# Designing a minibinder for an AlpA family regulator

How can a small helical protein cover a long strip of oily side chains while also suiting the charges along its edge? That is the problem posed by this site on an AlpA family transcriptional regulator from Desulfofustis. A helix rich in leucine, isoleucine and phenylalanine leads to a patch of strands where leucines lie beside lysines.

Target sequence: MPMDNTIVPEHLQSLFNEAIEVLHEKLITTVREELATNTGDRLKDKEQAAAYLGIRPCTLSKWITEGTAPKYSKLGSRVLFKQEWLDHFVEQHAVDNLTAPDGQVNHHEKGA

Starting binder, 71 residues in three helices: SNYEEKLRRRNVKKIRALAKSFFEAADLLSSKKFRRIASELQNMANKLEKHFSPKSVLKVIRRIRRIAKSV

Computed backbone of the complex, before any changes:
């Protein structure tokens, strides 16, 4: 009978899988708790982000598809925006001729 | 050995996927803690890829459990 030190017993593999799942679940729980505590203040979902930008959610979805939306994260199936990413996006598309000697920057159209 | 090779690849892939989730969460929450955890998980995956054995798997389990307590 070989006592092969390179063979991982099934019980040990089960413990490995369990440890992975437990840590993943704690991450998801922690993120969910942060979202619940900071509703709409620091983090926005697509509808909240669209409202903040003054556009319809469908317009923001179009921008996501086209690759022209503000920075976002996907966590599971959710699309989430940090407030600072939305503010940066607005700043990049702001019209300010007093500090831009070469003319206008490109702007996204806001849909209603 | 095919079994052990498949298991090594599968386990490494699971750790790397978890590291990716922690990187995304770190960015979303501006969390230095989650970024350090993500980096540690990546290092664990790299070490496990090079040295796959019952002892190395047990070390990974212990480290992941310690991380889970800190989350």
């Amino acid at each position: 009978m070989p006592m092969d030190n390179t063979i991982v017993p099934e019980h040990l593999q089960s413990l490995f899988n369990e440890a992975i799942e437990v840590l993943h679940e704690k991450l998801i729980t922690t993120v969910r708790e942060e979202l619940a505590t900071n509703t709409g203040d620091r983090l926005k979902d697509k509808e909240q982000a669209a409202a903040y930008l003054g556009i319809r959610p469908c317009t923001l979805s179009k921008w996501i598809t086209e690759g022209t939306a503000p920075k976002y994260s996907k966590l599971g199936s959710r699309v989430l925006f940090k407030q600072e990413w939305l503010d940066h996006f607005v700043e990049q598309h702001a019209v300010d001729n007093l500090t831009a000697p070469d003319g206008q920057v490109n702007h996204h159209e806001k849909g209603a | 050995s095919n079994y052990e090779e498949k298991l090594r690849r599968r386990n490494v892939k699971k750790i790397r996927a978890l590291a990716k989730s922690f990187f995304e969460a770190a960015d979303l929450l501006s969390s230095k803690k989650f970024r350090r955890i993500a980096s540690e998980l990546q290092n664990m995956a790299n070490k496990l890829e090079k040295h796959f054995s019952p002892k190395s798997v047990l070390k990974v389990i212990r480290r992941i459990r310690r991380i889970a307590k800190s989350v």

Every structure and outcome here is a computational prediction, not a measurement. Each mutant is made from the best design so far and compared with it, and all changes are in the binder.

## Along the target's long helix

What happens when serine 53, in a loop, changes to arginine and isoleucine 61, in helix 3, to threonine?

Result: The pair is predicted to be harmless but no better, and is not kept. Arg53, like the serine, only grazes the target. The smaller, more polar Thr61 loses target Leu12 but still meets Leu15 and Phe16, which seems to suffice.

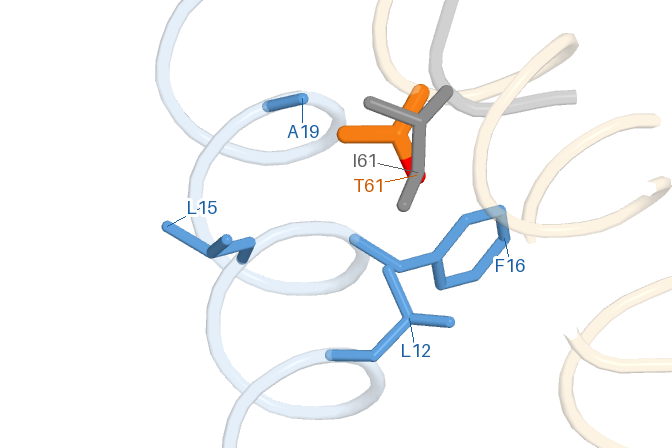
Isoleucine 61 to threonine, with the old side chain in gray, the new one in orange and target Leu12, Leu15, Phe16 and Ala19 in blue. Here and below, any dashes link polar atoms that lie close in one sampled model; the discussion ignores those that don't recur across predictions.

What about changing lysine 14 to glutamine, phenylalanine 34 to isoleucine, and both valine 57 and isoleucine 61 to tyrosine?

Result: Predicted affinity holds steady, and the set is left behind. In helix 3, Tyr57 adds contact with target Val8 and Gln13, and Tyr61 with Ala19. Meanwhile Gln14 keeps its hydrogen bond to target Asn17 but leaves Phe16, and Ile34 loses target Thr30. Gains and losses may cancel.

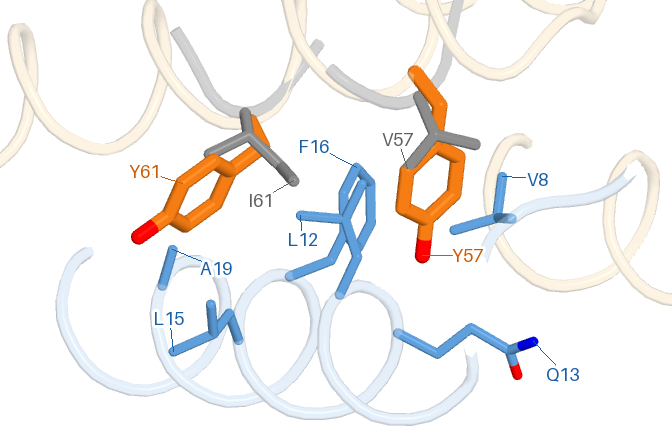
Valine 57 and isoleucine 61 to tyrosine, with target Val8, Leu12, Gln13, Leu15, Phe16 and Ala19.

Does changing isoleucine 15 to valine, in helix 1, matter?

Result: It is predicted to be tolerated, without benefit, so the starting design stays. Valine is one carbon smaller but still rests against target Phe16, which the binder's Leu48 now also reaches.

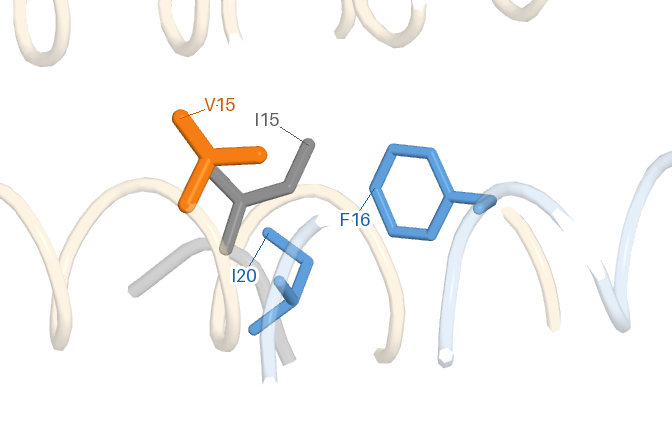
Isoleucine 15 to valine, with target Phe16 and Ile20.

## The charged rim and the helical face

How does isoleucine 15 to valine fare together with phenylalanine 22 to tryptophan, aspartate 27 to glutamate and serine 30 to aspartate?

Result: Predicted affinity rises, and all four changes are carried forward. Val15 still meets target Phe16, and Trp22 covers target Leu23 and Leu27 as phenylalanine did. The longer Glu27, in helix 1, keeps a backbone hydrogen bond to target Lys82 while adding a salt bridge to Lys71 and contact with Trp85. In the following loop, Asp30 turns a glancing contact with target Lys82 into a salt bridge. Charge pairing is a plausible cause, though these changes are not separated from the tryptophan.

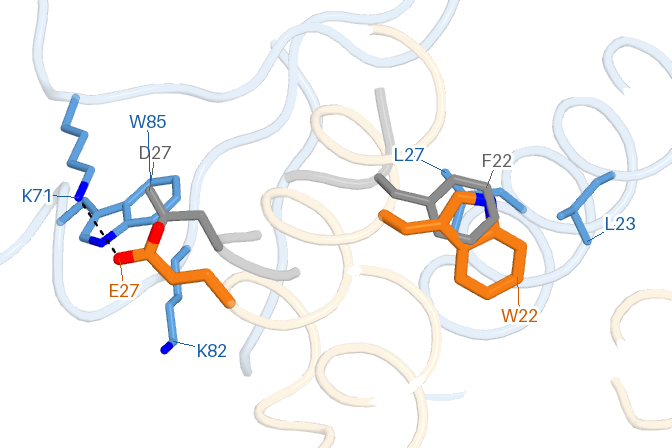
Aspartate 27 to glutamate and phenylalanine 22 to tryptophan, with target Leu23, Leu27, Lys71, Lys82 and Trp85.

What follows from glutamate 4 to glutamine, near the start of helix 1?

Result: The predicted effect is neutral, and Glu4 stays. Glutamate hydrogen-bonds to target Thr6, whereas glutamine lies against Ile7 and Val8 and bonds to the Val8 backbone. One polar contact apparently substitutes for another.

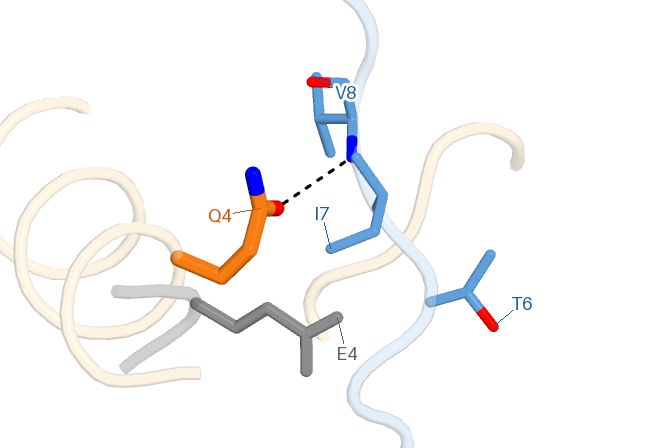
Glutamate 4 to glutamine, with target Thr6, Ile7 and Val8.

What does isoleucine 64 to methionine do in helix 3?

Result: Predicted affinity is essentially unchanged, so the change is dropped. The flexible methionine adds target Phe16 and Ile20 to the existing Ala19 and Leu23. However, the binder's Lys14 loses target Phe16 and its Leu41 loses target Leu23, so contact may simply be redistributed.

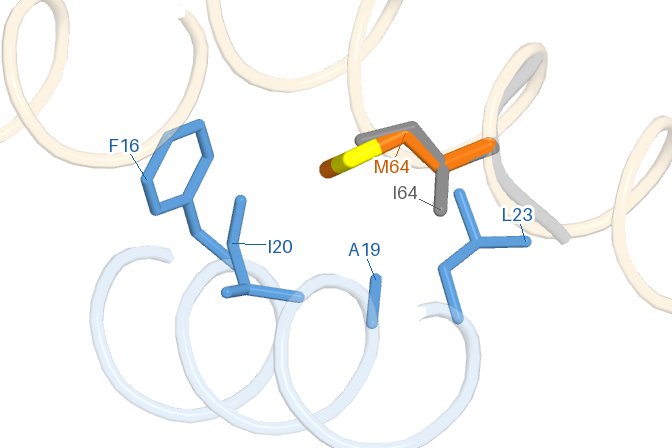
Isoleucine 64 to methionine, with target Phe16, Ala19, Ile20 and Leu23.

What if alanine 25, in helix 1, changes to glycine?

Result: This is predicted to be advantageous, and Gly25 joins the best design so far. Alanine presses against target Leu27, while glycine hardly reaches it. Glycine also usually destabilizes helices, and the contacts do not explain the gain. Perhaps losing the methyl group lets the surfaces settle together.

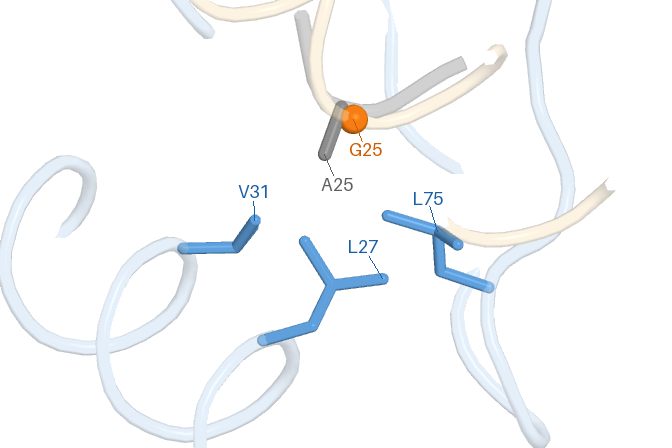
Alanine 25 to glycine, with target Leu27, Val31 and Leu75.

What comes of combining glutamate 4 to glutamine, aspartate 30 to glycine, phenylalanine 34 to leucine and isoleucine 61 to valine?

Result: Predicted affinity falls, and the mutant is discarded. Gly30 cannot form the salt bridge to target Lys82. In helix 2, Leu34 loses target Thr30 and only brushes Leu27, while Val61 loses target Leu12. Gln4 again bonds to the target's Val8 backbone. Since that change was neutral alone, the other losses are likelier causes.

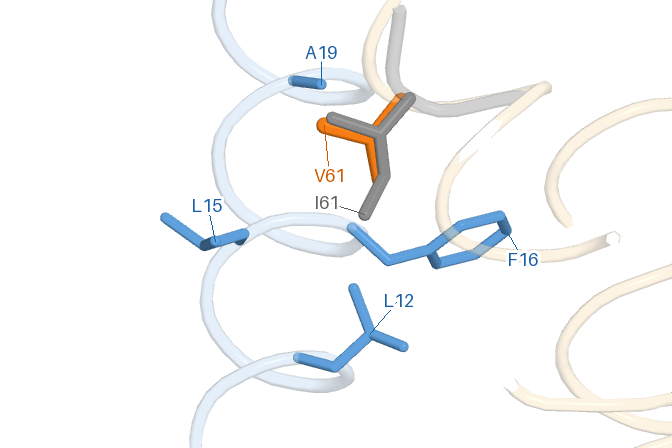
Isoleucine 61 to valine, with target Leu12, Leu15, Phe16 and Ala19.

How does the interface respond to isoleucine 64 to serine?

Result: The change is predicted to be harmless, though it brings no gain and is not adopted. The small, polar serine loses target Ala19 but still touches Leu23. With methionine also tolerated, this position seems undemanding about size.

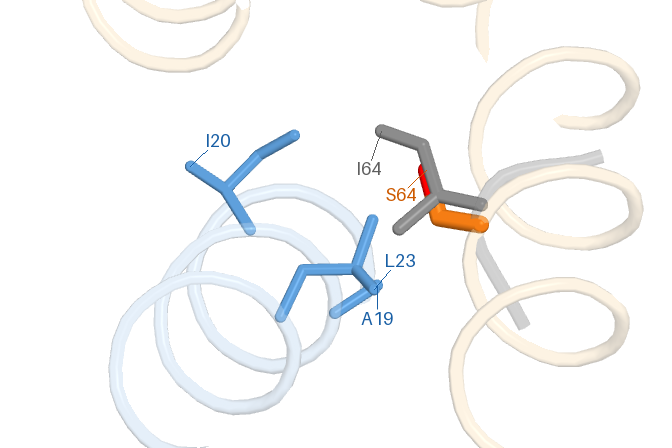
Isoleucine 64 to serine, with target Ala19, Ile20 and Leu23.

## Where the target's helix meets its strands

What is the effect of leucine 29 to phenylalanine, at the end of helix 1?

Result: Predicted affinity stays level, and Leu29 remains. Leucine touches target Glu34, and the ring extends this to Thr30, Val31 and Leu43. There is evidently room here, but covering more surface does not by itself improve the prediction.

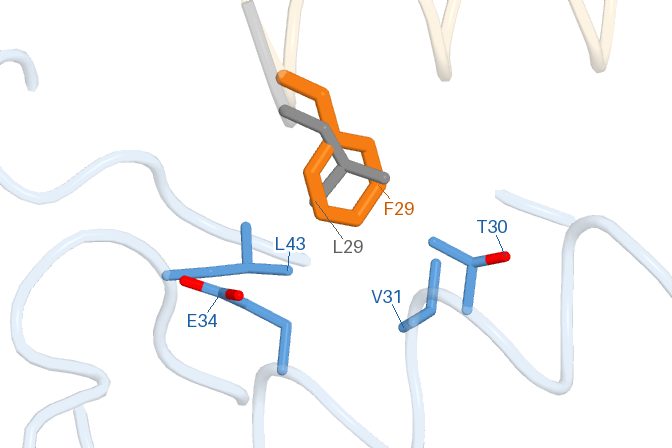
Leucine 29 to phenylalanine, with target Thr30, Val31, Glu34 and Leu43.

How do glycine 25 to tryptophan and glutamate 27 to histidine perform together?

Result: They are predicted to be damaging, and neither is kept. Trp25 reaches across target Leu27, Val31, Leu75 and Leu80, while the binder's Leu28 loses target Ser73 and Leu80. His27 hydrogen-bonds to target Lys82 but gives up the Lys71 salt bridge and the Trp85 contact. Crowding, the lost charge or both could be responsible.

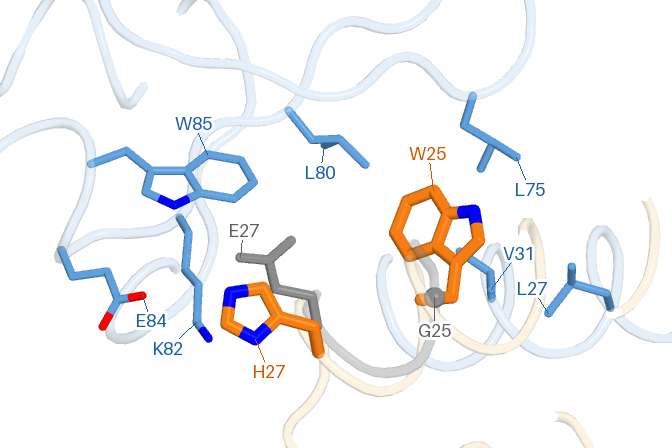
Glycine 25 to tryptophan and glutamate 27 to histidine, with target Leu27, Val31, Leu75, Leu80, Lys82, Glu84 and Trp85.

And glycine 25 to leucine, on its own?

Result: This is predicted to be tolerated, with no advantage, so glycine stays. Leu25 lies against target Leu27 and Thr30 instead of extending to Val31 and Leu75, although the binder's Phe34 loses target Leu27. Some bulk can fit here, perhaps depending on where it points.

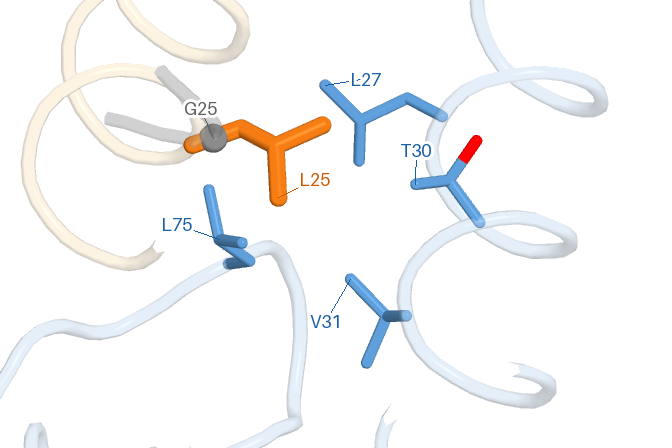
Glycine 25 to leucine, with target Leu27, Thr30, Val31 and Leu75.

What happens with leucine 28 to phenylalanine, in helix 1, plus leucine 41 to glutamine, in helix 2?

Result: The combination is predicted to be harmful and is set aside. Leu28 nestles among target Leu43, Ser73, Leu80 and Trp85. Phenylalanine leaves Ser73 and Trp85 and gains Val31, Leu35, Phe81 and Lys82, suggesting that the flat ring sits differently. Gln41 still touches target Leu23, but puts a polar amide against an oily surface. Either change could carry the cost.

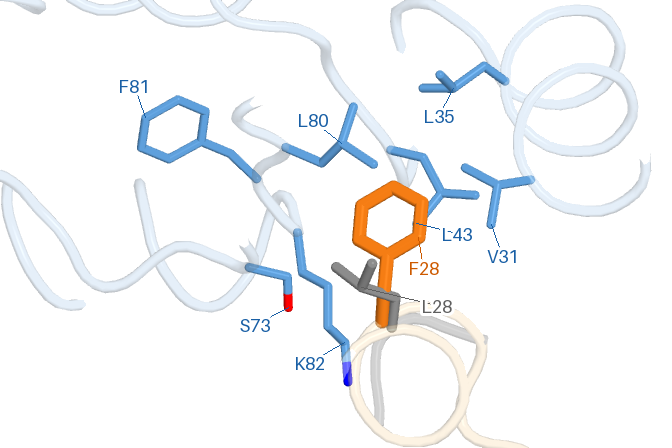
Leucine 28 to phenylalanine, with target Val31, Leu35, Leu43, Ser73, Leu80, Phe81 and Lys82.

What if leucine 28 to phenylalanine comes with leucine 7 to tyrosine, valine 15 to histidine and valine 57 to isoleucine?

Result: Predicted affinity falls, so the best design so far stands. Phe28 makes the same exchange of neighbors. Tyr7 loses target Val8 and scarcely meets Gln13, His15 stays against target Phe16, and Ile57 loses target Leu12. Phe28 is common to both setbacks, which makes it a suspect without isolating it.

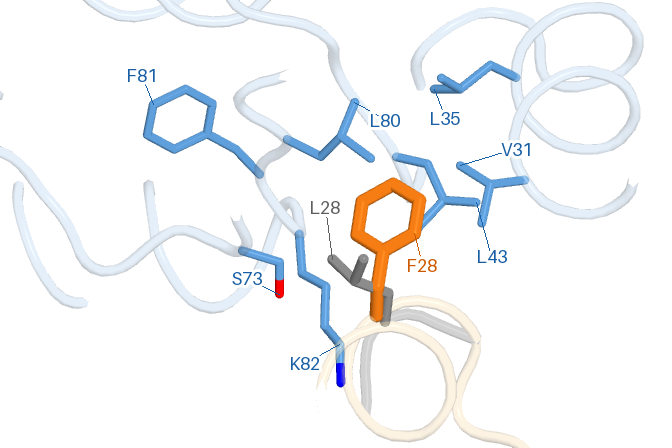
Leucine 28 to phenylalanine in this mutant, with target Val31, Leu35, Leu43, Ser73, Leu80, Phe81 and Lys82.

## Hydrophobic contacts on the helix and strands

What does isoleucine 61 to valine do alone?

Result: It is predicted to be harmless, but no improvement, and is not retained. Like threonine, valine loses target Leu12 and keeps Leu15 and Phe16. This points to positions 30 and 34 as the likelier trouble in the earlier mutant containing Val61.

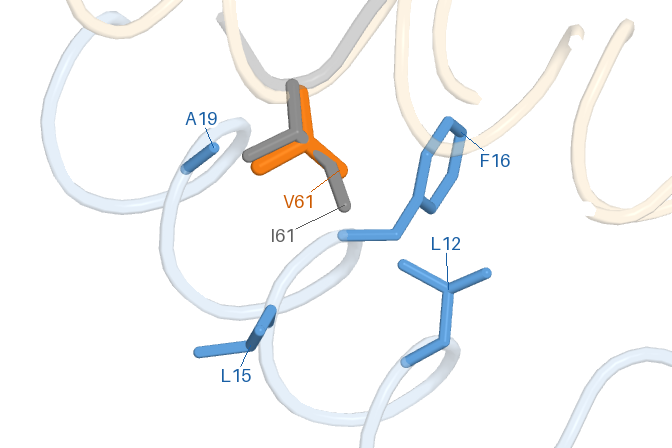
Isoleucine 61 to valine as a single change, with target Leu12, Leu15, Phe16 and Ala19.

How does glycine 25 to methionine compare?

Result: Methionine is predicted to be damaging, and Gly25 is kept. It contacts target Leu27, Val31 and Leu75, while the binder's Leu28 trades target Ser73 for Lys82. Tryptophan also reached Val31 and Leu75, whereas the tolerated leucine did not. A side chain pushed in that direction may wedge the surfaces apart.

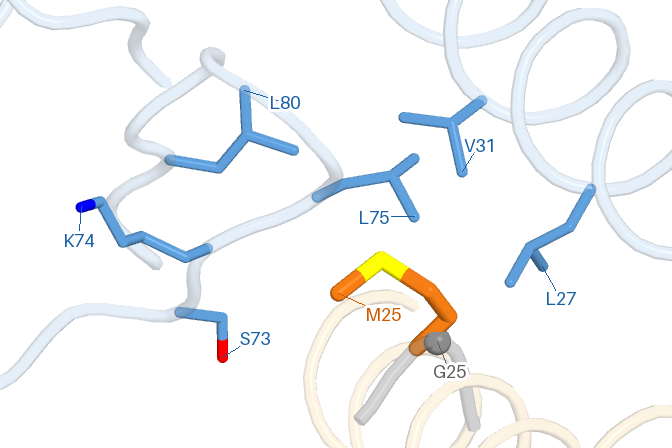
Glycine 25 to methionine, with target Leu27, Val31, Ser73, Lys74, Leu75 and Leu80.

What is the outcome of leucine 28 to tyrosine?

Result: Predicted affinity falls, and leucine remains. Tyr28 keeps target Leu43, Leu80 and Trp85, loses Ser73, and spreads to Val31, Phe81 and Lys82. This single change, together with the Phe28 mutants, suggests that the pocket suits a branched aliphatic side chain better than a rigid ring.

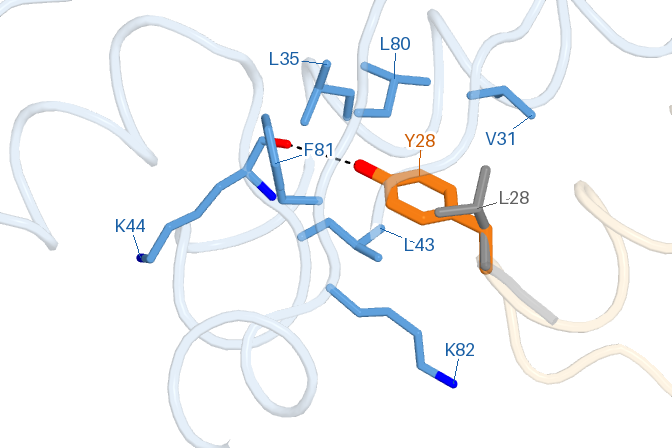
Leucine 28 to tyrosine, with target Val31, Leu35, Leu43, Lys44, Leu80, Phe81 and Lys82.

What about glutamate 24 to isoleucine, in helix 1, with valine 71 to isoleucine, at the binder's C-terminus?

Result: The pair is predicted to be helpful, and both changes are carried forward. Glu24 only skims target Ser73, Lys74 and Leu75, but Ile24 settles against Leu75. Ile71 makes only light contact with target Leu23 and Lys26, where valine rested against Lys26. The new hydrophobic pairing at position 24 is the more plausible cause, though it is not tested alone.

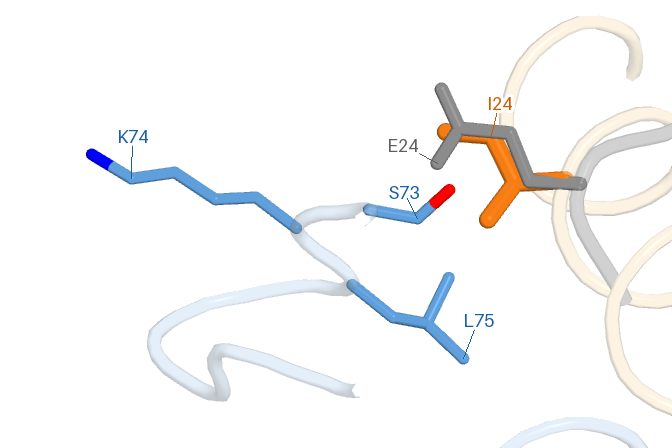
Glutamate 24 to isoleucine, with target Ser73, Lys74 and Leu75.

What does isoleucine 67 to glutamine do, late in helix 3?

Result: Predicted affinity is about the same, and Ile67 stays. Glutamine still lies against target Leu23, possibly using its methylene groups while its amide faces water.

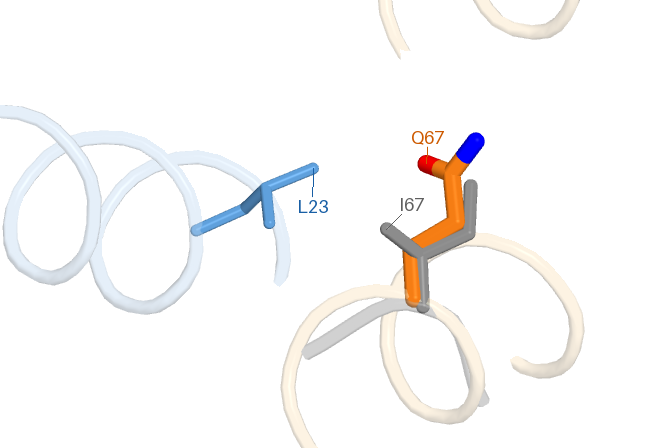
Isoleucine 67 to glutamine, with target Leu23.

## What this target wants

The best design overall carries Val15, Trp22, Ile24, Gly25, Glu27, Asp30 and Ile71. It is predicted to bind far better than the starting design, and its interface is modelled with confidence.

Final sequence: SNYEEKLRRRNVKKVRALAKSWFIGAELLDSKKFRRIASELQNMANKLEKHFSPKSVLKVIRRIRRIAKSI

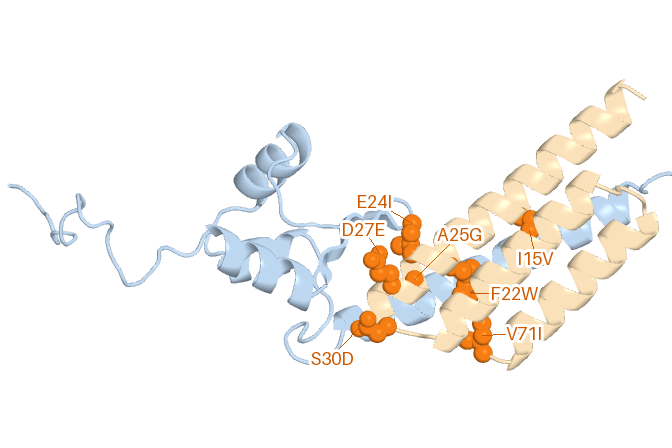
The final complex, with the target in pale blue, the binder in pale orange and side chains that differ from the start as orange spheres.

The predictions favor continuous hydrophobic cover along the target's helix. The binder's Val15, Leu48, Val57, Val60 and Ile61 surround target Phe16, while its Leu18, Trp22, Phe34 and Leu41 cover the stretch from target Ile20 to Thr30. The binder's Asn11 and Lys14 add hydrogen bonds to target Gln13 and Asn17. Binder positions 61, 64 and 67 accept varied side chains, including polar ones.

Near the strands, the predictions are more selective. They favor leucine at binder position 28, against target Leu43, Leu80 and Trp85, and glycine at 25, where leucine is also tolerated. On the evidence of combined changes, they also favor isoleucine at 24 against target Leu75, and acidic residues at 27 and 30. Glu27 pairs with target Lys71, and Asp30 with target Arg42 and Lys82, despite the like charge of nearby Glu84.

The changes to avoid, by these predictions, are aromatic rings at 28, long side chains at 25 that reach toward target Val31 and Leu75, and probably removal of either acidic residue. Extra contacts alone are a poor guide to predicted affinity at this site.